# Fitting a minibinder to a DUF488 protein

The surface this binder covers belongs to a DUF488 domain-containing protein from Chloroflexota. It is built from loops and neighbouring helices, and it mixes nonpolar, polar and charged side chains.

Target sequence: MALDRKRRRIVTRPAEEIDFYTVGYQGRDIVSFVASLTQARVETLLDIRFTPVSMYKPAFSRKNLETALSAAGIDYLHMPDLGVPSEVRKQAAQSGRRSDIWAWYDEYVVSRFAEGNLDWFFNSANHPIAMMCVERDPRDCHRHLLADALSRHGLISRDI

Starting minibinder, 63 residues: MDLIELIFEAIKQGNYEELRRLYYNGDPEEFLEIIESAIEDEDAPDPEFIARLKEVLKIIKEQ

A model of the two together, with the target as the first chain:
């Protein structure tokens, strides 16, 4: 793994290795969603939603999603600290500026990746991970900011 | 039926008395998180459904 203790030794890494994935469930059913993770050989789905609930697609609410993933041999981990709290989303809705969410995320979440080692992130799960939120396009979701932050540590990602 | 499904059906039916019951007899924080998450979700079936979710929040604050 790019940022674990083994990486502190200088080692030439394979040029085309994907270190992690990002994914949104919008526009997908649970069967096709899980198939995509299996094809990418994802070991852990990291749910970065602050509130892991989907009223309109209940298969993607935490309990149901975890059950479907377990049936496919994929671990589930919810990290609400990597999500956007309801208060922040509400304030951005009142201002009409979605960029207020990105500014908040940069200040309070992305900053944690700039200031230390990432053991807290990498030791939490079996890899490779897929970081999941709602939106089909990663640029509509905070996952793109998190992926960008990780890329500054030399990690390579792909949205699936 | 779980809580999310009970809320969804009550919203579809416009059954605000059931929604108040689910709020007061259950976990208020979980109820509010479900409603607020659903309001923000772009997969909402129609604007009338969103309006009902917002009405639920208003009704819960009233006696």
């Amino acid at each position: 793994m790019a940022l674990d203790r083994k990486r502190r030794r200088i080692v030439t890494r394979p040029a085309e290795e994907i270190d992690f994935y990002t994914v949104g469930y919008q526009g997908r059913d649970i069967v096709s969603f899980v198939a995509s993770l299996t094809q990418a050989r994802v070991e852990t789905l990291l749910d970065i939603r602050f509130t892991p609930v989907s009223m309109y697609k209940p298969a993607f609410s935490r309990k149901n999603l975890e059950t479907a993933l377990s049936a496919a041999g994929i671990d589930y981990l919810h990290m609400p600290d990597l999500g956007v709290p309801s208060e922040v989303r509400k304030q951005a809705a009142q201002s009409g500026r979605r960029s207020d969410i990105w500014a908040w995320y940069d200040e309070y979440v992305v900053s944690r990746f700039a200031e230390g080692n990432l053991d807290w992130f990498f030791n939490s799960a079996n890899h490779p991970i897929a970081m999941m939120c709602v939106e089909r396009d990663p640029r509509d979701c905070h996952r793109h900011l998190l992926a960008d932050a990780l890329s500054r540590h030399g990690l390579i990602s792909r949205d699936i | 039926m779980d809580l999310i499904e009970l809320i969804f059906e009550a919203i579809k039916q416009g059954n605000y008395e059931e929604l108040r019951r689910l709020y007061y007899n259950g976990d208020p924080e979980e109820f509010l998180e479900i409603i607020e998450s659903a309001i923000e979700d772009e997969d909402a079936p129609d604007p009338e459904f969103i309006a009902r979710l917002k009405e639920v929040l208003k009704i819960i604050k009233e006696q």

All structures and outcomes here come from computation, and none from a laboratory measurement. Each variant is compared with the parent sequence, the best design up to that point. Target residues are marked as such; all others belong to the binder.

## 1. What does I7L+F49M do?

Result: Predicted affinity is about the same, and the parent sequence stays. The starting binder cannot be placed reliably on the target. In the variant, L7 in helix 1 grazes target M55 and M49 in helix 4 rests on target Y56, but these nonpolar contacts bring no clear gain.

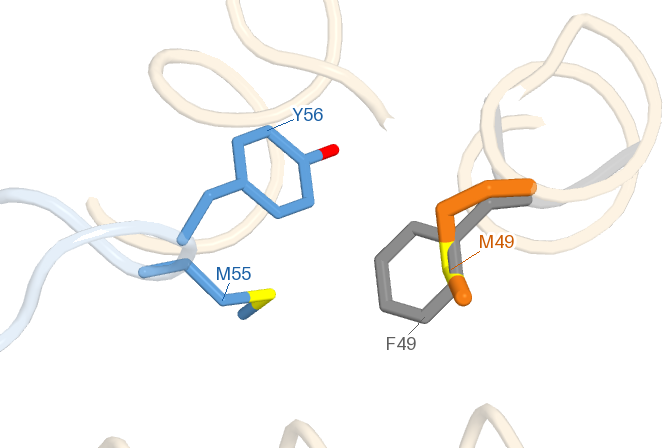
F49M beside target M55 and Y56, with the old side chain gray, the new one orange and target residues blue. Each close-up shows one of several predicted models, with close polar atoms joined by dashes; the text counts only contacts that most of the models share.

## 2. How does F8Y fare?

Result: Predicted affinity holds level. The replacement adds a hydroxyl to a ring in helix 1, leaves the binding mode uncertain and is not kept.

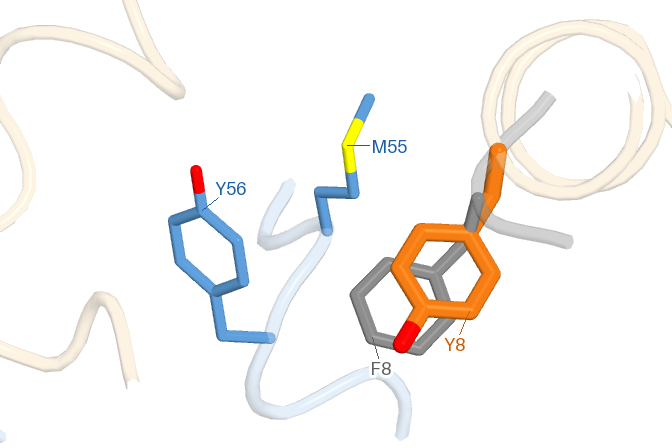
F8Y with target M55 and Y56.

## 3. What follows from E36I+E40D+P45I+F49A?

Result: Predicted affinity decreases, so the set is dropped. It alters two acids in helix 3, replaces a loop proline and removes a ring from helix 4. Neither design docks reliably, so contacts cannot explain the loss.

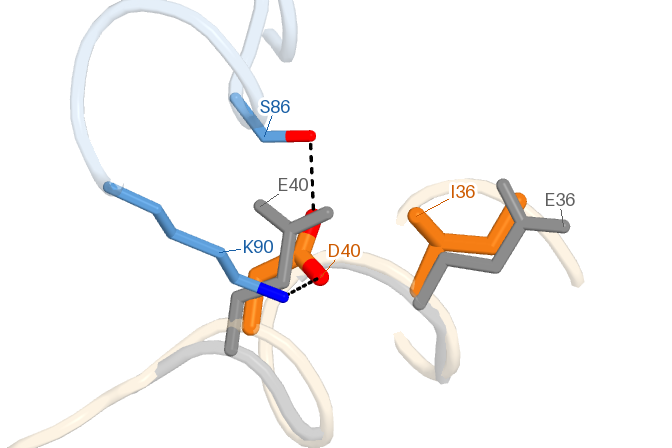
E40D and E36I near target S86 and K90, with the old binder laid onto the new pose.

## 4. What happens with S37I?

Result: This replacement decreases predicted affinity and is discarded. A small polar residue in helix 3 becomes branched and nonpolar, but without a dependable complex the cause is unknown.

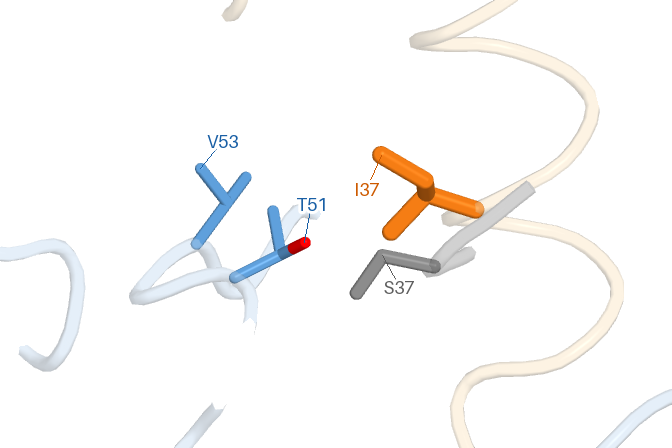
S37I beside target T51 and V53.

## 5. How does I34T+D41E+E42D+L53N compare?

Result: Predicted affinity decreases, and the parent sequence stands. Two loop acids change length, while nonpolar residues in helices 3 and 4 turn polar. That might loosen the fold, though placement is too uncertain to assign a cause.

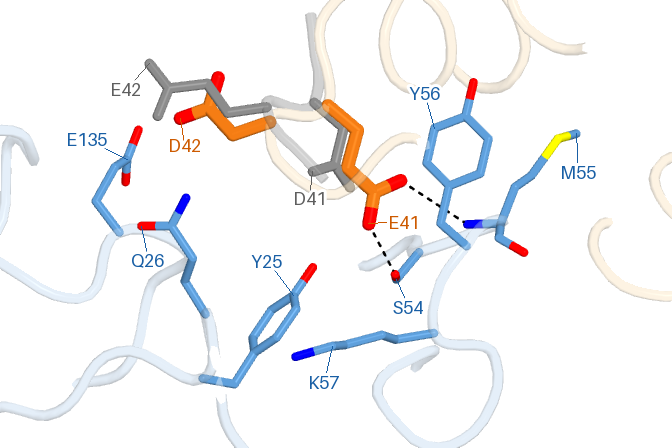
D41E and E42D with target residues including Q26, Y56 and K57.

## 6. What does E33D+I34S+D43E+L53E do?

Result: The variant is set aside because predicted affinity decreases. Besides resizing two acids, it again makes positions 34 and 53 polar, possibly at a cost to helix packing. There is no trustworthy interface to inspect.

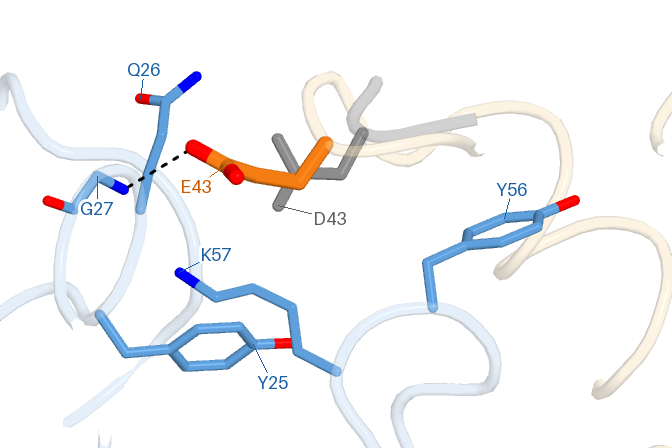
D43E with target Y25, Q26, G27, Y56 and K57.

## 7. What comes of E40T+I50V+K58E+I60V?

Result: Predicted affinity is essentially unchanged, and nothing is carried forward. Removing a charge from helix 3, and trimming two isoleucines and reversing a charge in helix 4, leaves the docking unresolved.

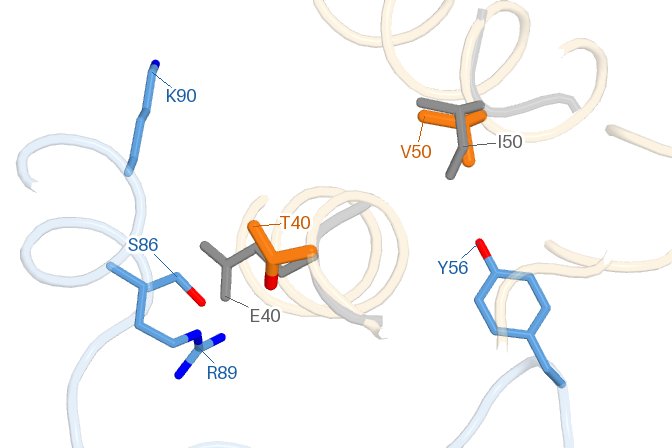
E40T and I50V with target Y56, S86, R89 and K90.

## 8. How does E42P fare?

Result: Predicted affinity increases greatly, and this variant becomes the parent sequence. The binder now takes a well-defined position, with P42, in the loop after helix 3, lying against target Q26 and V134. Proline restricts the backbone and offers a nonpolar ring, so it may both shape the loop and suit this spot better than a flexible acid.

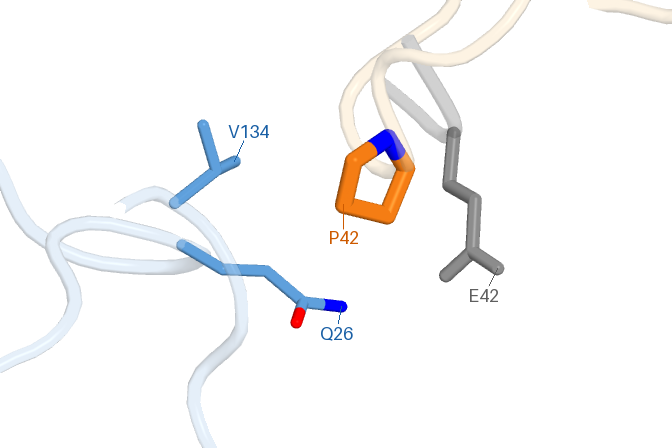
E42P beside target Q26 and V134.

## 9. What follows from D2E+E33D+E40F+K54E?

Result: Predicted affinity increases, and all four replacements are kept. Near the N terminus, E2 forms a salt bridge to target K63, where the shorter D2 has no lasting contact. In helix 3, F40 gives up the salt bridge of E40 to target R89 and lies across target R89, K90 and A93. The long carbon stems of arginine and lysine can support such a ring.

D33 touches target T51 but lacks the hydrogen bonds of E33 to target T51 and S86. Position 54 in helix 4 stays off the interface. Elsewhere, S37 meets target T51, I7 leaves target M55, and D43 loses a hydrogen bond to the backbone of target G27. No single replacement can take the credit.

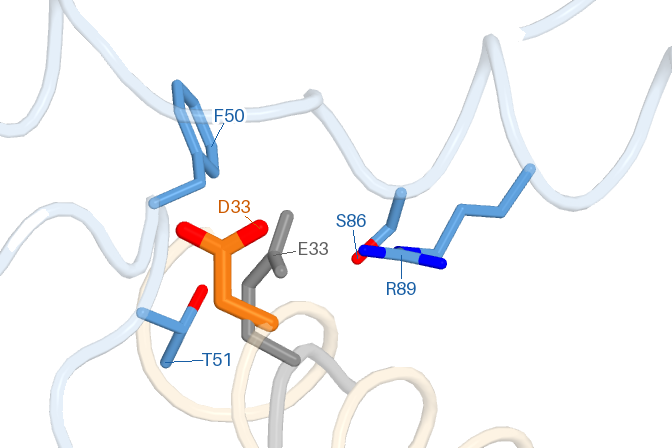
E33D with target F50, T51, S86 and R89.

## 10. What happens with A44V?

Result: Predicted affinity decreases, so alanine stays. Both side chains at this loop position touch target Y56, and the contacts do not explain the difference. Branched valine may fit less comfortably beside the ring.

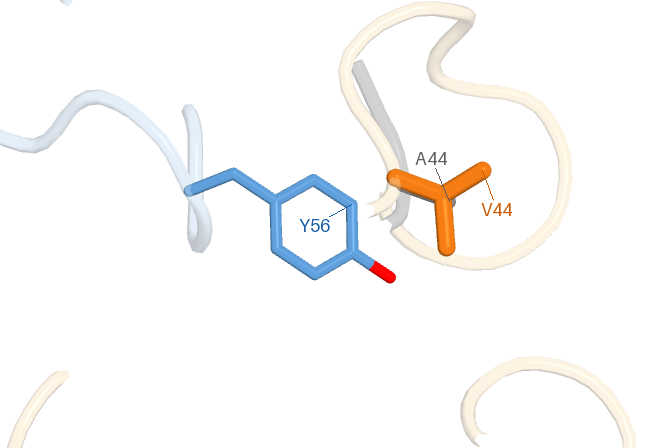
A44V beside target Y56.

## 11. What does D43F do?

Result: Predicted affinity decreases sharply, and D43 is retained. This loop aspartate touches target Q26, Y56 and K57, forming a salt bridge with the lysine. F43 instead contacts target Q26 and V134, and P42 loses both. The ring appears to take the proline's place while sacrificing the charge pair.

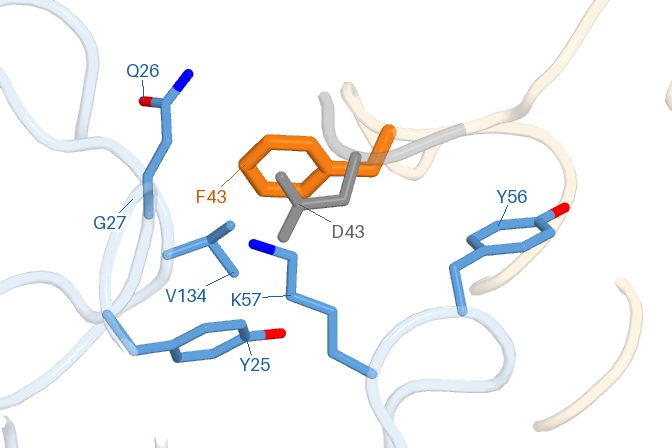
D43F with target residues including Q26, Y56, K57 and V134.

## 12. How does F8Y+E36Q+F49Y+L53S compare?

Result: Together these replacements decrease predicted affinity, and the set is dropped. Y8 keeps the contact with target M55. Q36 still touches target S86 but cannot form the salt bridge to target K90. In helix 4, Y49 holds target Y56 but loses target M55, and S53 lacks leucine's light contact with both.

I11 gains target M55, while E2 loses its bridge to target K63. Thinner nonpolar cover from helix 4 is one possible cause among several.

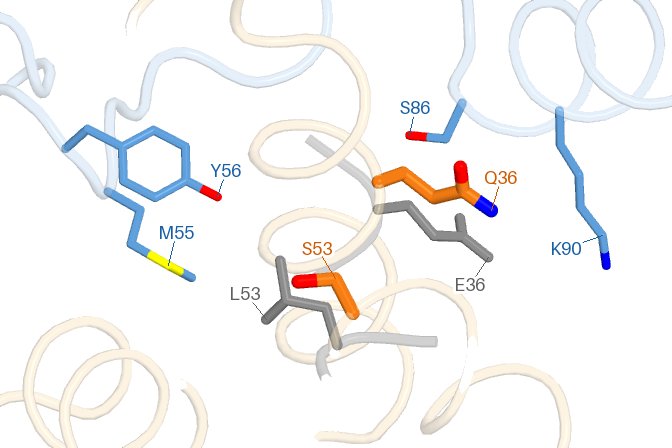
E36Q and L53S with target M55, Y56, S86 and K90.

## 13. What comes of L53G?

Result: There is a large decrease in predicted affinity, and leucine stays. L53 only brushes target M55 and Y56, yet with glycine the binder no longer docks reliably. Glycine removes nonpolar bulk and favors helices poorly, which suggests that L53 supports the fold behind the interface.

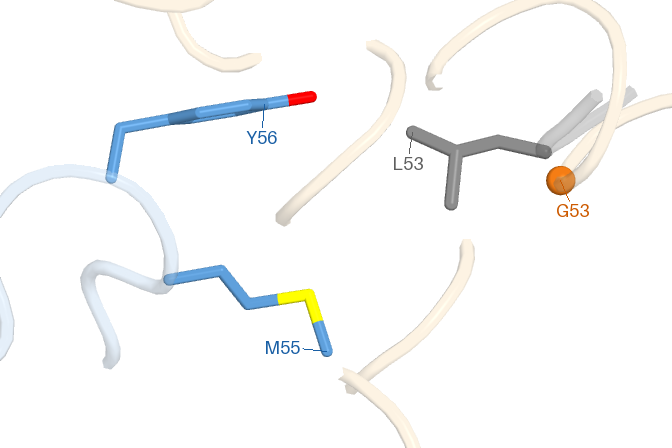
L53G near target M55 and Y56.

## 14. What follows from F8Y+L32I?

Result: Predicted affinity increases, and both replacements join the parent sequence. Y8 lies against target M55 as F8 does, and position 32 in helix 3 has no persistent target contact before or after. The contacts do not explain the gain. F8Y alone is neutral in variant 2, but that background differs, so the credit remains with the pair.

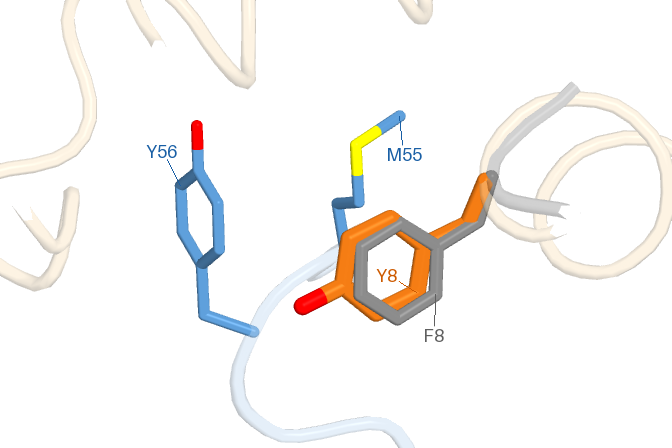
F8Y beside target M55 and Y56.

## 15. How does S37Y fare?

Result: Predicted affinity decreases steeply, so serine remains. Y37 keeps the contact with target T51 and adds hydrogen bonds to the backbone of target F50 and T51. I7 also reaches target M55, and D33 hydrogen bonds to target S86.

However, E36 loses its packing against target S86, and F40 comes away from target R89 and K90. The bulky ring probably shifts helix 3, costing more than the new bonds return. The decrease with S37I also fits a preference for a small residue.

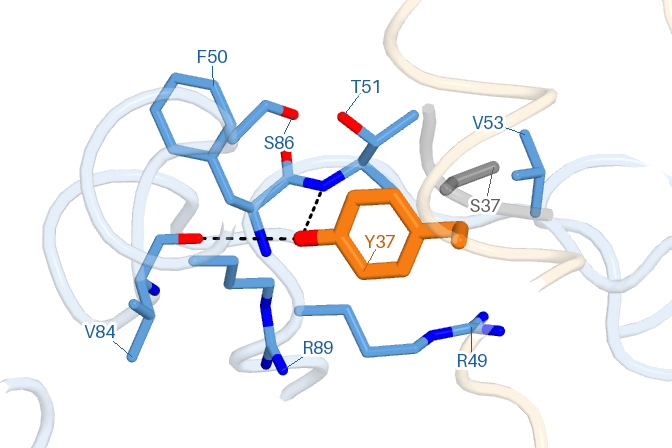
S37Y with target residues including F50, T51, S86 and R89.

## 16. What happens with D43E?

Result: Predicted affinity shows no clear change, and the parent sequence keeps D43. Either acid touches target Y56 and forms a salt bridge to target K57. The longer E43 also reaches target Q26 and hydrogen bonds to the backbone of target G27, without evident benefit. Taken with D43F, this suggests that charge matters more here than length.

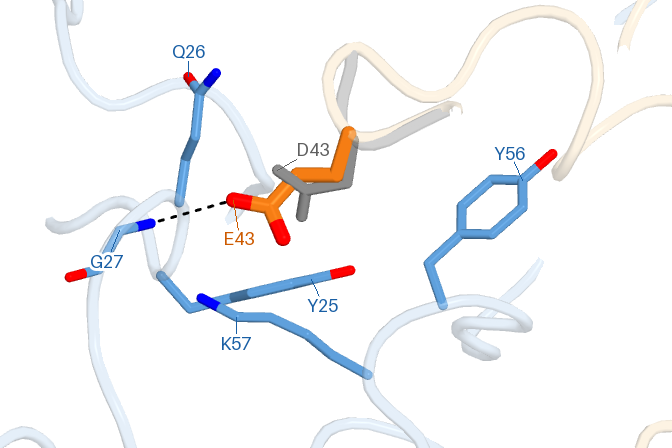
D43E among target Y25, Q26, G27, Y56 and K57.

## 17. What does E36I do?

Result: The replacement increases predicted affinity and is adopted. In helix 3, E36 touches target S86 and forms a salt bridge to target K90, whereas I36 nestles against target S86, R89 and K90. Covering the carbon stems of these basic residues may be worth more than an exposed charge pair.

Elsewhere, I7 meets target M55, D33 touches target T51 and hydrogen bonds to target S86, and F40 loses target K90. E36I is also part of variant 3, so a replacement can be useful even when a set containing it fares poorly in another background.

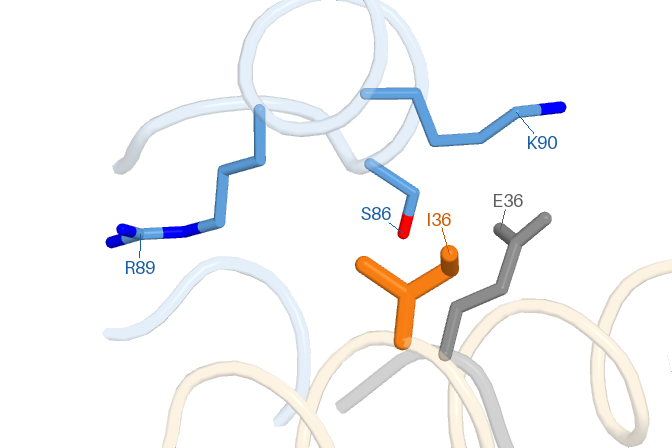
E36I with target S86, R89 and K90.

## 18. How does D33N+I36E+A38G+F40T compare?

Result: Predicted affinity decreases greatly, and these helix 3 replacements are rejected. N33 preserves the contacts with target T51 and S86, but E36 retains only target S86, and T40 loses target R89 and A93. G38 keeps its backbone hydrogen bond to target Y56 without alanine's packing against target M55 and Y56.

L53 settles onto target M55 as I7 leaves it. Lost nonpolar contact along helix 3 is the likely cause, though no replacement is tested alone here.

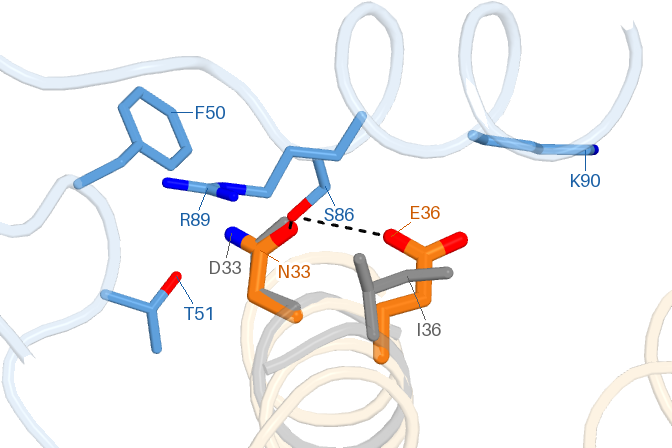
I36E and D33N with target F50, T51, S86, R89 and K90.

## The final design

The best design is variant 17, with a predicted affinity far above that of the start. It carries D2E+F8Y+L32I+E33D+E36I+E40F+E42P+K54E.

Final sequence: MELIELIYEAIKQGNYEELRRLYYNGDPEEFIDIIISAIFDPDAPDPEFIARLEEVLKIIKEQ

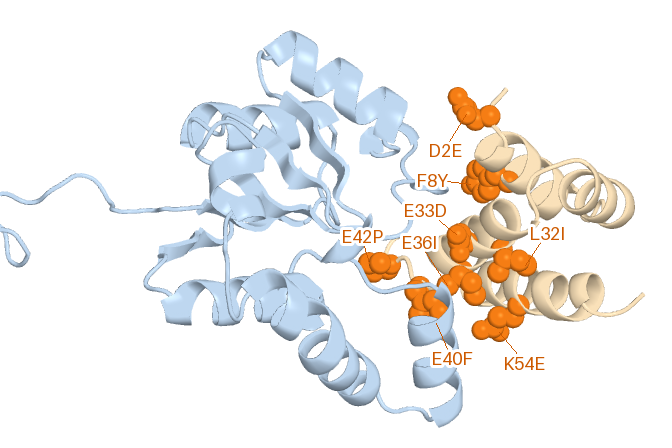
The final complex, with the target pale blue, the binder pale orange and side chains that differ from the start as orange spheres.

## What this target wants from a binder

The predictions favor nonpolar cover around target M55 and Y56. I4, I7 and Y8 meet the methionine, loop residues 41 and 43 to 45 meet the tyrosine, and A38 and F49 touch both. In that loop, they favor proline at 42 against target Q26 and V134, and either acid at 43 facing target K57.

Along helix 3, the favored designs place hydrophobic side chains at 36 and 40 over target S86, R89, K90 and A93, despite that patch's positive charge. Polar D33 beside target T51 and S86, and acidic E2 beside target K63, complete the modelled interface, though neither is tested alone.

The predictions argue against bulk at 37, valine in place of alanine at 44, an aromatic ring in place of the acid at 43, and removing the leucine at 53.